# Reshaping a helical minibinder against a Planctomycetota response regulator domain

The starting design is a 94-residue minibinder that lays its second and third helices against a response regulatory domain-containing protein from Planctomycetota.

Target: MSNTPSESPGKVVFLSGDLMFASRVESAAKRSGLTFQLTGALPDASDASWVIVDLSMFSHLVDELPEHCQQNCPQATIIAYGAHVKTEQLRQARAAGIEHVLTKGQFDQQLPTLF

Starting binder: SKEEKKREKKEVRKLVREFMKILKKYYKKKMKRAGGKKAKELKKELKTHLRQLDQIAKSMSSPKEAKEELRFAASNLDDGSDGDFLENVEKLVQ

Computed backbone of the complex, before any changes:
């Protein structure tokens, strides 16, 4: 009997242009058995279990993001993070209905145990 | 405008490939100056970034947005050790 490949283990989709930080997020995802996708666009991966948006580059997508994820990756937990001084970006993300809105420092602090 | 979207995706991939060339040159200089263990670490770092850039190239379809992404990436990668790096990126994305 041949063994077919198992289902996908889940995926972290990361919307950011900060490649050094993206490397740390990818390492955390892989240590938890998740795959990782860096993207510059709204996620299209139905197996996304985490969607994380860097507000420094992608605050303009936050109004669309929750509905988009509900339609395309409804199991995903959405996290937005931004600079602590960019209070308007943080408020905009909360107003859009994003579940978890953090400062970058808070996100980085949680990252070792997040997944 | 199917053909326009196809042209734009090709342009995004070209932009990212040219950025990868600039980035490879940047890292080659840094590895040459550092030598030894540090050069090995920089080589691994470069490999990771090239994979990340390939993912970006596949995910984006707007050349304007891709240029902004590449400019942002360059600003975060620049450590000030090569005066040509940011200039070469700006020539690419302007």
């Amino acid at each position: 009997m041949s063994n077919t490949p198992s289902e996908s283990p889940g995926k972290v989709v990361f919307l950011s242009g900060d490649l050094m930080f993206a490397s740390r997020v990818e390492s955390a995802a892989k240590r938890s058995g998740l795959t990782f996708q860096l993207t510059g666009a709204l996620p299209d991966a139905s197996d996304a279990s985490w969607v994380i948006v860097d507000l420094s580059m992608f605050s303009h997508l936050v109004d669309e993001l929750p509905e988009h994820c509900q339609q395309n990756c409804p199991q995903a937990t959405i996290i937005a993070y931004g600079a602590h001084v960019k209070t308007e970006q943080l408020r905009q993300a909360r107003a859009a209905g994003i579940e978890h809105v953090l400062t970058k420092g808070q996100f980085d602090q949680q990252l070792p145990t997040l997944f | 405008s199917k053909e326009e979207k196809k042209r734009e995706k090709k342009e995004v991939r070209k932009l990212v490939r040219e950025f990868m060339k600039i980035l490879k040159k940047y890292y080659k200089k840094k590895m040459k100056r550092a030598g030894g263990k540090k050069a090995k670490e920089l080589k691994k770092e470069l490999k990771t970034h090239l994979r990340q850039l390939d993912q970006i190239a596949k995910s984006m379809s707007s050349p304007k947005e891709a240029k902004e992404e590449l400019r942002f990436a360059a600003s975060n990668l620049d450590d000030g050790s090569d005066g040509d790096f940011l200039e070469n990126v700006e020539k690419l994305v302007q």

The binder's H49, L53, A73 and L77 gather around the target's helical L19, while E45, H49 and L77 touch the neighboring M20. Helix 2 continues along the target's strand residues L38 and T39, and helix 3 covers its loops at G17–D18 and S56–M57.

All structures and changes in binding here come from computation, not measurement. Each variant is built on, and compared with, the best design so far, the incumbent.

## 1. Q52F

The binder's Q52 lies against the target's L19 and L38, hydrogen-bonding to S23 and the L19 backbone. Predicted affinity for the Q52F variant goes up sharply, and it becomes the incumbent.

The ring spreads across the target's A22, S23, E26, F36 and L38, while the binder's Q55 stops packing on L38. Covering this largely nonpolar patch between helix and strand is probably worth more than the glutamine's hydrogen bonds.

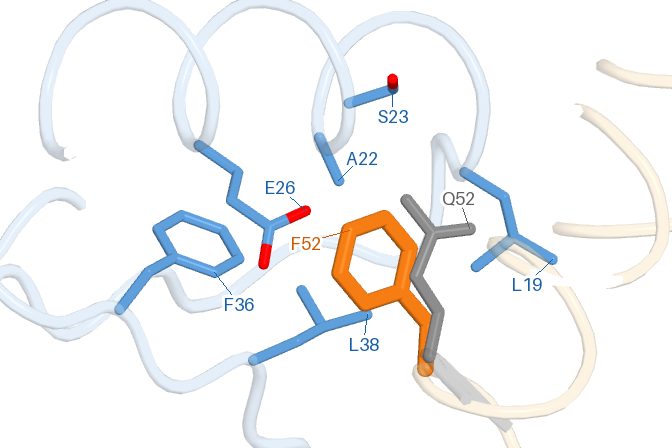
Q52F beside the target's L19, A22, S23, E26, F36 and L38, with the old side chain gray, the new one orange and target residues blue. Each close-up shows one of several predicted models, with close polar atoms joined by dashes; the discussion ignores those that don't recur across predictions.

## 2. K6R

K6, on binder helix 1, makes no lasting contact with the target. With K6R, modelled association is on par with the incumbent, so lysine stays.

The arginine keeps the charge and is equally uninvolved. A contact appears elsewhere, between the binder's E69 and the target's M57, without evident benefit.

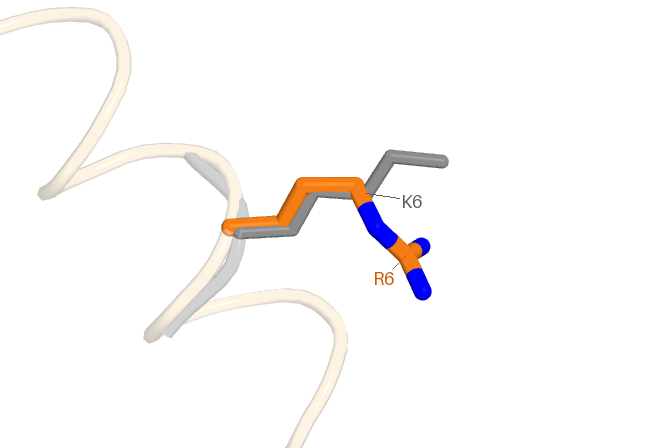
K6R, with no target residue near enough to draw.

## 3. R51E+E68L

On helix 2, R51 forms a salt bridge with the target's E26, although it also lies near the positive K30. On helix 3, E68 grazes the target's M57. For predicted binding, R51E+E68L is very harmful, and the pair is dropped.

The model no longer places the binder reliably. Turning a salt bridge into repulsion is a plausible cause, but the leucine's share cannot be separated.

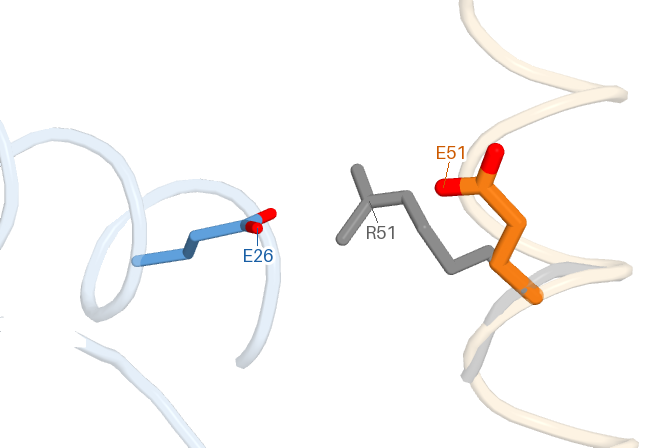
R51E and the target's E26.

## 4. L77A

L77, on binder helix 3, rests on the target's L19 and M20. In computed binding, L77A against the incumbent goes heavily to the incumbent.

No dependable pose emerges, and here one substitution is responsible. Alanine presumably leaves a gap beside the target's hydrophobic pair, and may also loosen the packing between the binder's own helices.

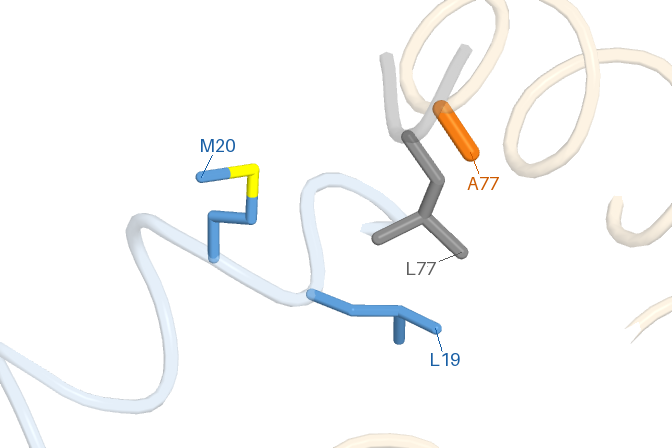
L77A beside the target's L19 and M20.

## 5. E45R+F52A

The binder's E45 touches the target's M20, and F52 covers the patch around A22, F36 and L38. Predicted affinity for E45R+F52A falls steeply, and neither substitution is kept.

The docking becomes uncertain. Removing the ring that helped so much in variant 1 is the likelier cause, though the charge reversal at 45 could contribute.

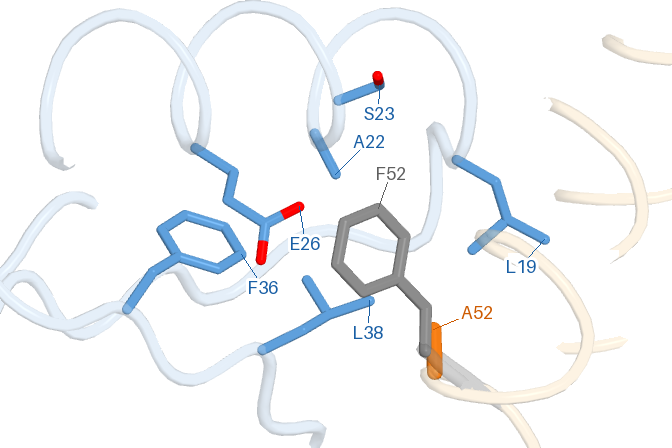
F52A, laid onto the earlier design's pose, with the target's L19, A22, S23, E26, F36 and L38.

## 6. N88D

N88 sits on binder helix 4, with no persistent target contact. The binder carrying N88D is expected to associate about as well as the incumbent, which stands.

Aspartate makes no steady contact either, so its charge probably has little to act on.

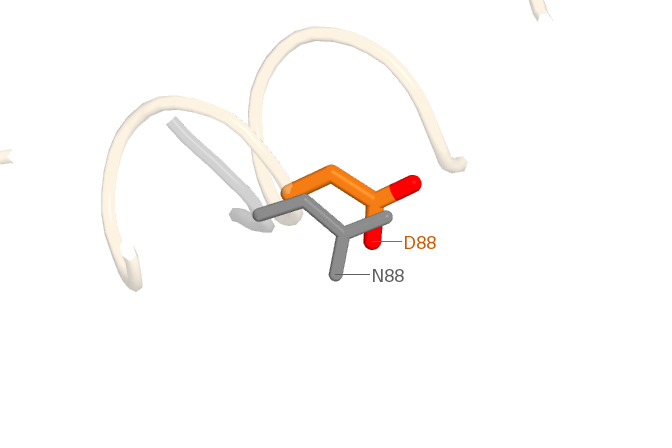
N88D, with no target residue within drawing range.

## 7. E68H+F72E

On helix 3, E68 brushes the target's M57, while F72 lies across G17, D18, S56 and M57. E68H+F72E is inconsequential for predicted binding and is not adopted.

Much shifts nonetheless. H68 hydrogen-bonds to the target's M57 backbone and packs on its F58 and H60. E72 retains only M57, which the binder's N76 now touches too. The binder's S59 loses its packing on T39 and its bond to G40, and L77 leaves M20. Gains and losses may cancel, so the ring at 72 is not necessarily idle.

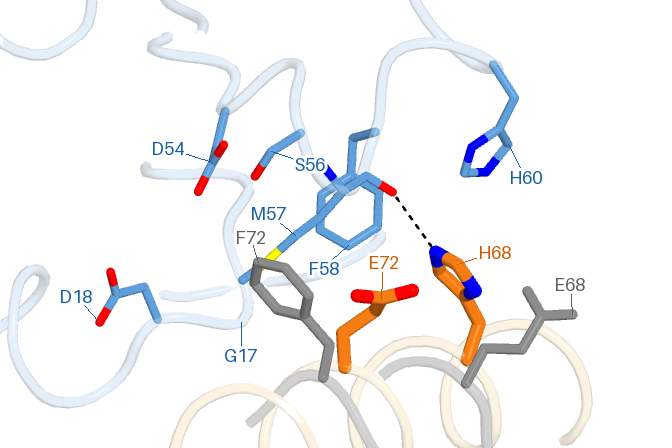
E68H+F72E among the target's G17, D18, D54, S56, M57, F58 and H60.

## 8. F52T+I56W

F52 and I56, a turn apart on binder helix 2, both pack on the target's L38. Comparing F52T+I56W with the incumbent, the predicted advantage lies strongly with the incumbent.

The variant finds no convincing placement. Threonine is probably too small to replace the ring, and tryptophan may crowd the strand; either could be enough.

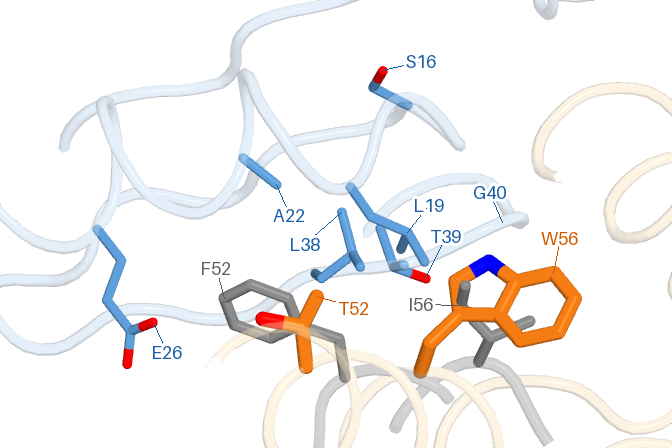
F52T+I56W near the target's L19, A22, E26, L38, T39 and G40.

## 9. S59N+F72Y

The binder's S59 packs on the target's T39 and hydrogen-bonds to it and to the G40 backbone. F72 covers the target loops at G17–D18 and S56–M57. Computed affinity for S59N+F72Y drops substantially, leaving the incumbent in place.

N59 exchanges the serine's contacts for a bond to the target's L38 backbone. Y72 keeps most of its packing and bonds to the target's D54 and S56. Asparagine may fit poorly against the strand, but the contacts do not really explain so large a loss, since variant 7 gives up some of the same serine contacts and ties.

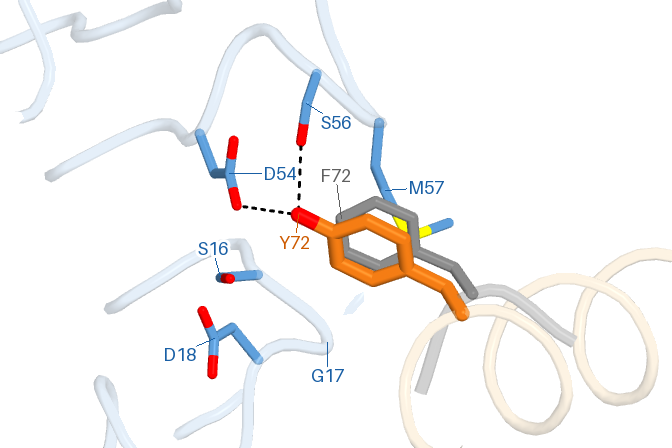
F72Y with the target's S16, G17, D18, D54, S56 and M57.

## 10. E45S+H49F

On helix 2, E45 touches the target's M20, and H49 touches both L19 and M20. With E45S+H49F, modelled association is favored over the incumbent, and both substitutions carry forward.

S45 has no steady target contact, F49 retains both of the histidine's partners, and the binder's F52 now reaches L19. Phenylalanine plausibly suits leucine and methionine better than a polar imidazole does, although removing the glutamate may also help.

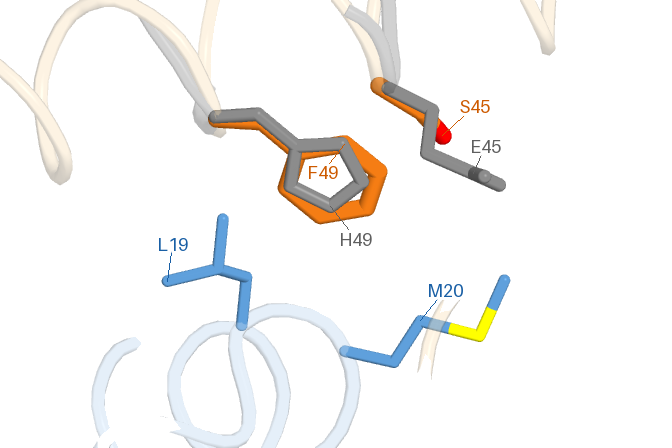
E45S+H49F beside the target's L19 and M20.

## 11. F49E+E68N

The binder's F49 sits on the target's L19 and M20, while E68 only skims M57. F49E+E68N is predicted to harm binding severely and is discarded.

E49 holds L19 but loses M20, and N68 is as peripheral as its predecessor. That points toward position 49, where a carboxylate would pay to shed water against a greasy surface.

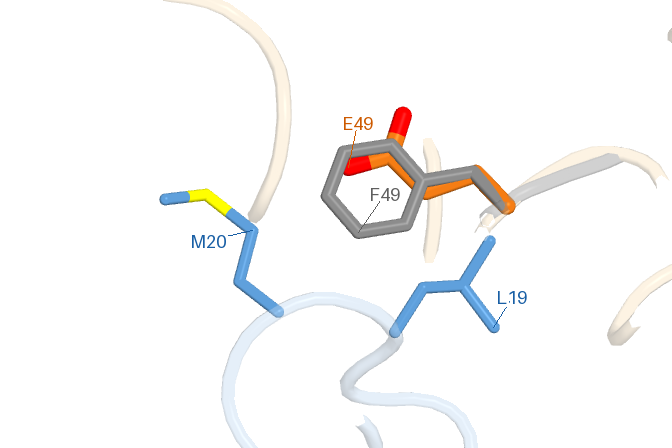
F49E beside the target's L19 and M20.

## 12. F52R+I56L

The binder's F52 now spans the target's L19, A22, S23, E26, F36 and L38, with I56 also on L38. Between F52R+I56L and the incumbent, computed binding favors the incumbent by a wide margin.

The model cannot settle on a binding mode. Leucine is a mild change, so I suspect the arginine, which brings charge to a mostly nonpolar patch. The alanine and threonine variants at 52 behave similarly, though each also has a second substitution.

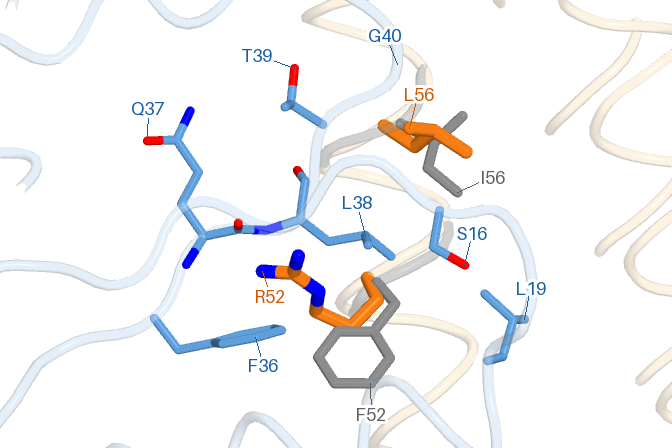
F52R+I56L, laid onto the earlier design's pose, with the target's L19, F36, Q37, L38, T39 and G40.

## 13. E69Y+N76R

In the incumbent, helix 3 touches the target's F58 through E69 and its D18 through N76. Predicted affinity for E69Y+N76R goes up, making this the new incumbent.

Y69 packs on the target's S16, G17, M57 and F58 and hydrogen-bonds to the S16 backbone. R76 forms a salt bridge with D18, though near the target's positive K104. Elsewhere the binder's I56 gains T39, F52 loses L19, and S59 loses its hydrogen bond to T39. Either the broader packing or the charge pair could account for the gain.

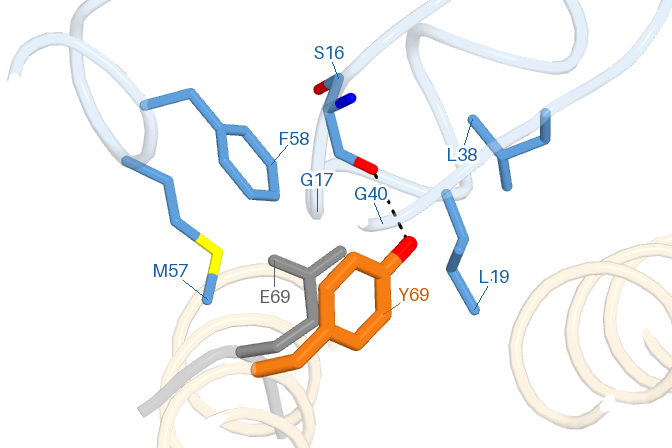
E69Y among the target's S16, G17, L19, M57 and F58.

## 14. R51H+I56F

The binder's R51 pairs with the target's E26, and I56 packs on L38 and T39. For the binder carrying R51H+I56F, modelled association is strongly disfavored, so the incumbent remains.

The binder adopts a different pose, in which neither new residue holds a contact. A lost salt bridge, excess bulk against the strand, or both may dislodge helix 2.

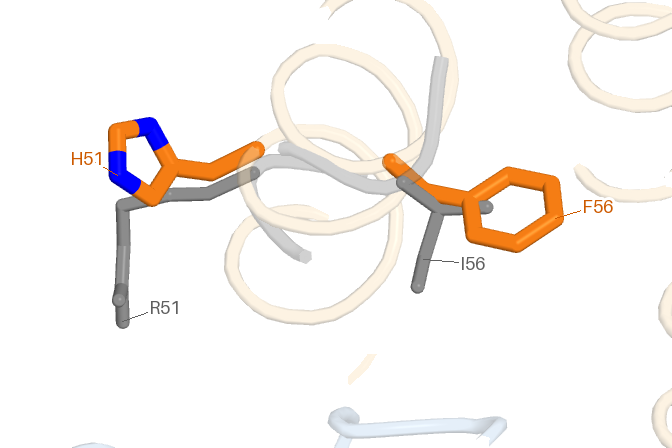
R51H+I56F, with the old binder laid onto the new pose and no target residue close enough to draw.

## 15. Y69F+R76N

The binder's Y69 bonds to the target's S16 backbone and packs between its loops, while R76 pairs with D18. Y69F+R76N makes little difference to predicted binding and is not retained.

F69 loses S16 but still covers G17, M57 and F58, and N76 touches D18 without a salt bridge. The binder's F52 regains L19, and S59 its bond to T39. The ring at 69 seems to matter more than its hydroxyl or the charge at 76, though the recovered contacts could mask a cost.

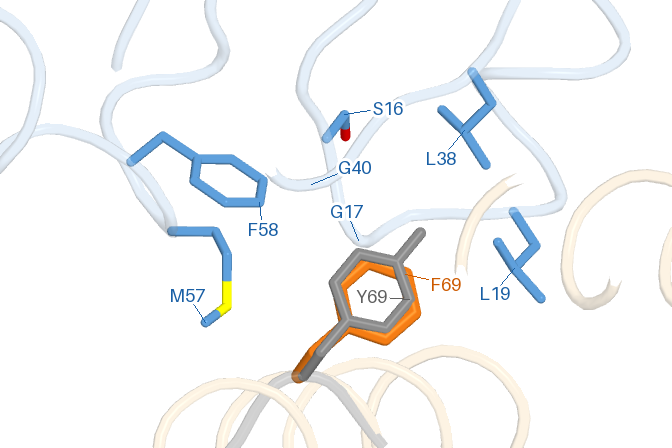
Y69F among the target's S16, G17, L19, M57 and F58.

## 16. E68D+R76N

The binder's E68 lies at the fringe of the target's M57, and R76 sits between its D18 and K104. E68D+R76N against the incumbent is a computed tie, and nothing changes hands.

D68 stays marginal, and N76 still packs on D18. The salt bridge again looks dispensable, perhaps because repulsion from K104 offsets it. This suggests that E69Y supplies most of the gain in variant 13.

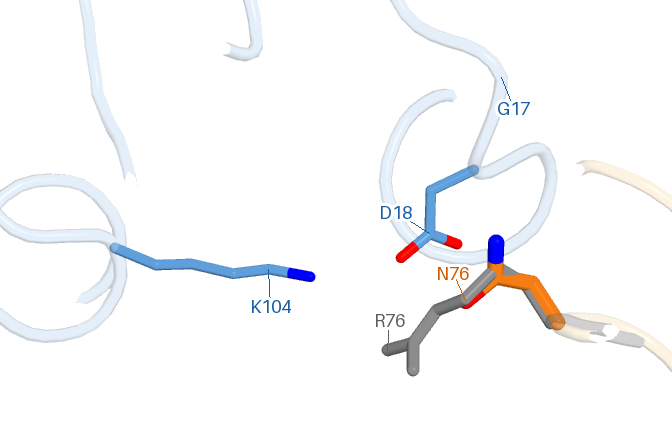
R76N with the target's G17, D18 and K104.

## 17. F49L+F72Y

The binder's F49 covers the target's L19 and M20, and F72 now rests on G17, S56 and M57. Predicted affinity for F49L+F72Y stays about the same, and the incumbent holds.

L49 keeps both partners, suggesting that this position needs hydrophobicity more than aromaticity. Y72 packs on the target's G17 and M57 and hydrogen-bonds to S56, while the binder's Y69 gains L19. Tolerance of tyrosine here casts more suspicion on S59N in variant 9, although the backgrounds differ.

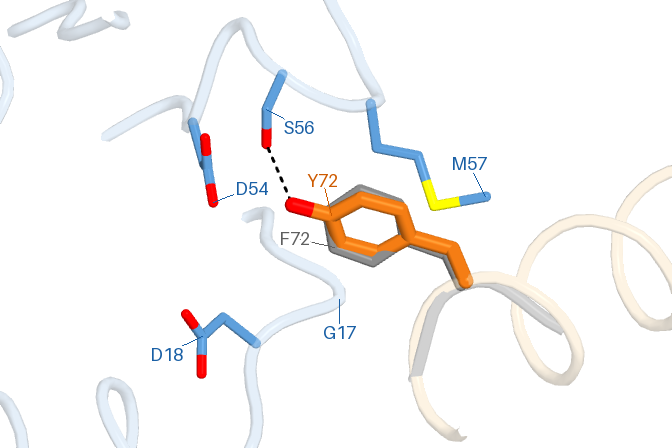
F72Y with the target's G17, D18, D54, S56 and M57.

## The best design

The best design is variant 13, which carries E45S+H49F+Q52F+E69Y+N76R. Its interface is modelled with confidence, and its predicted binding is far better than the starting design's.

Final binder: SKEEKKREKKEVRKLVREFMKILKKYYKKKMKRAGGKKAKELKKSLKTFLRFLDQIAKSMSSPKEAKEYLRFAASRLDDGSDGDFLENVEKLVQ

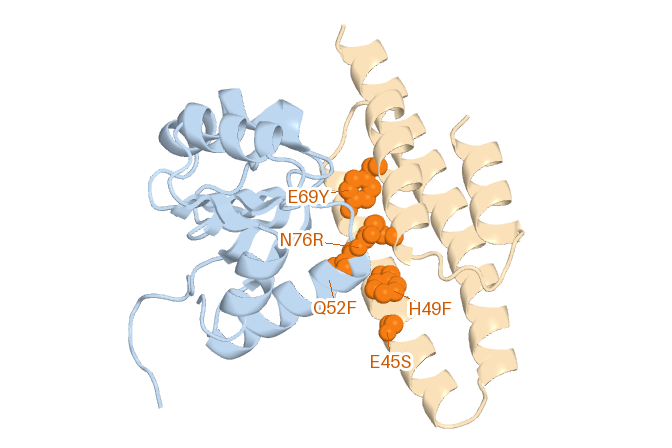
The final complex, with the target pale blue, the binder pale orange and side chains that differ from the start as orange spheres.

## What this target wants

The predictions favor nonpolar coverage of neighboring target patches. Binder position 52 wants phenylalanine over the target's A22, F36 and L38. The target's L19 and M20 want leucine at binder position 77 and a sizeable hydrophobe at 49, either phenylalanine or leucine. An aromatic ring at binder position 69 suits the target's G17, M57 and F58.

Around this core, the predictions support keeping the binder's R51 opposite the target's E26, and its I56 and S59 against the strand, though these were only changed in pairs. Binder positions 68, 72 and 76 appear more forgiving, and the substitutions at 6 and 88, away from the interface, make no appreciable computed difference.

The changes to avoid are those that accompany large predicted losses: alanine at binder position 77, small or charged residues at 52, a carboxylate at 49, loss of the arginine at 51, and greater bulk at 56 or 59. Extra hydrogen bonds and salt bridges do not reliably improve predicted binding here, and well-fitted hydrophobic packing looks the better investment.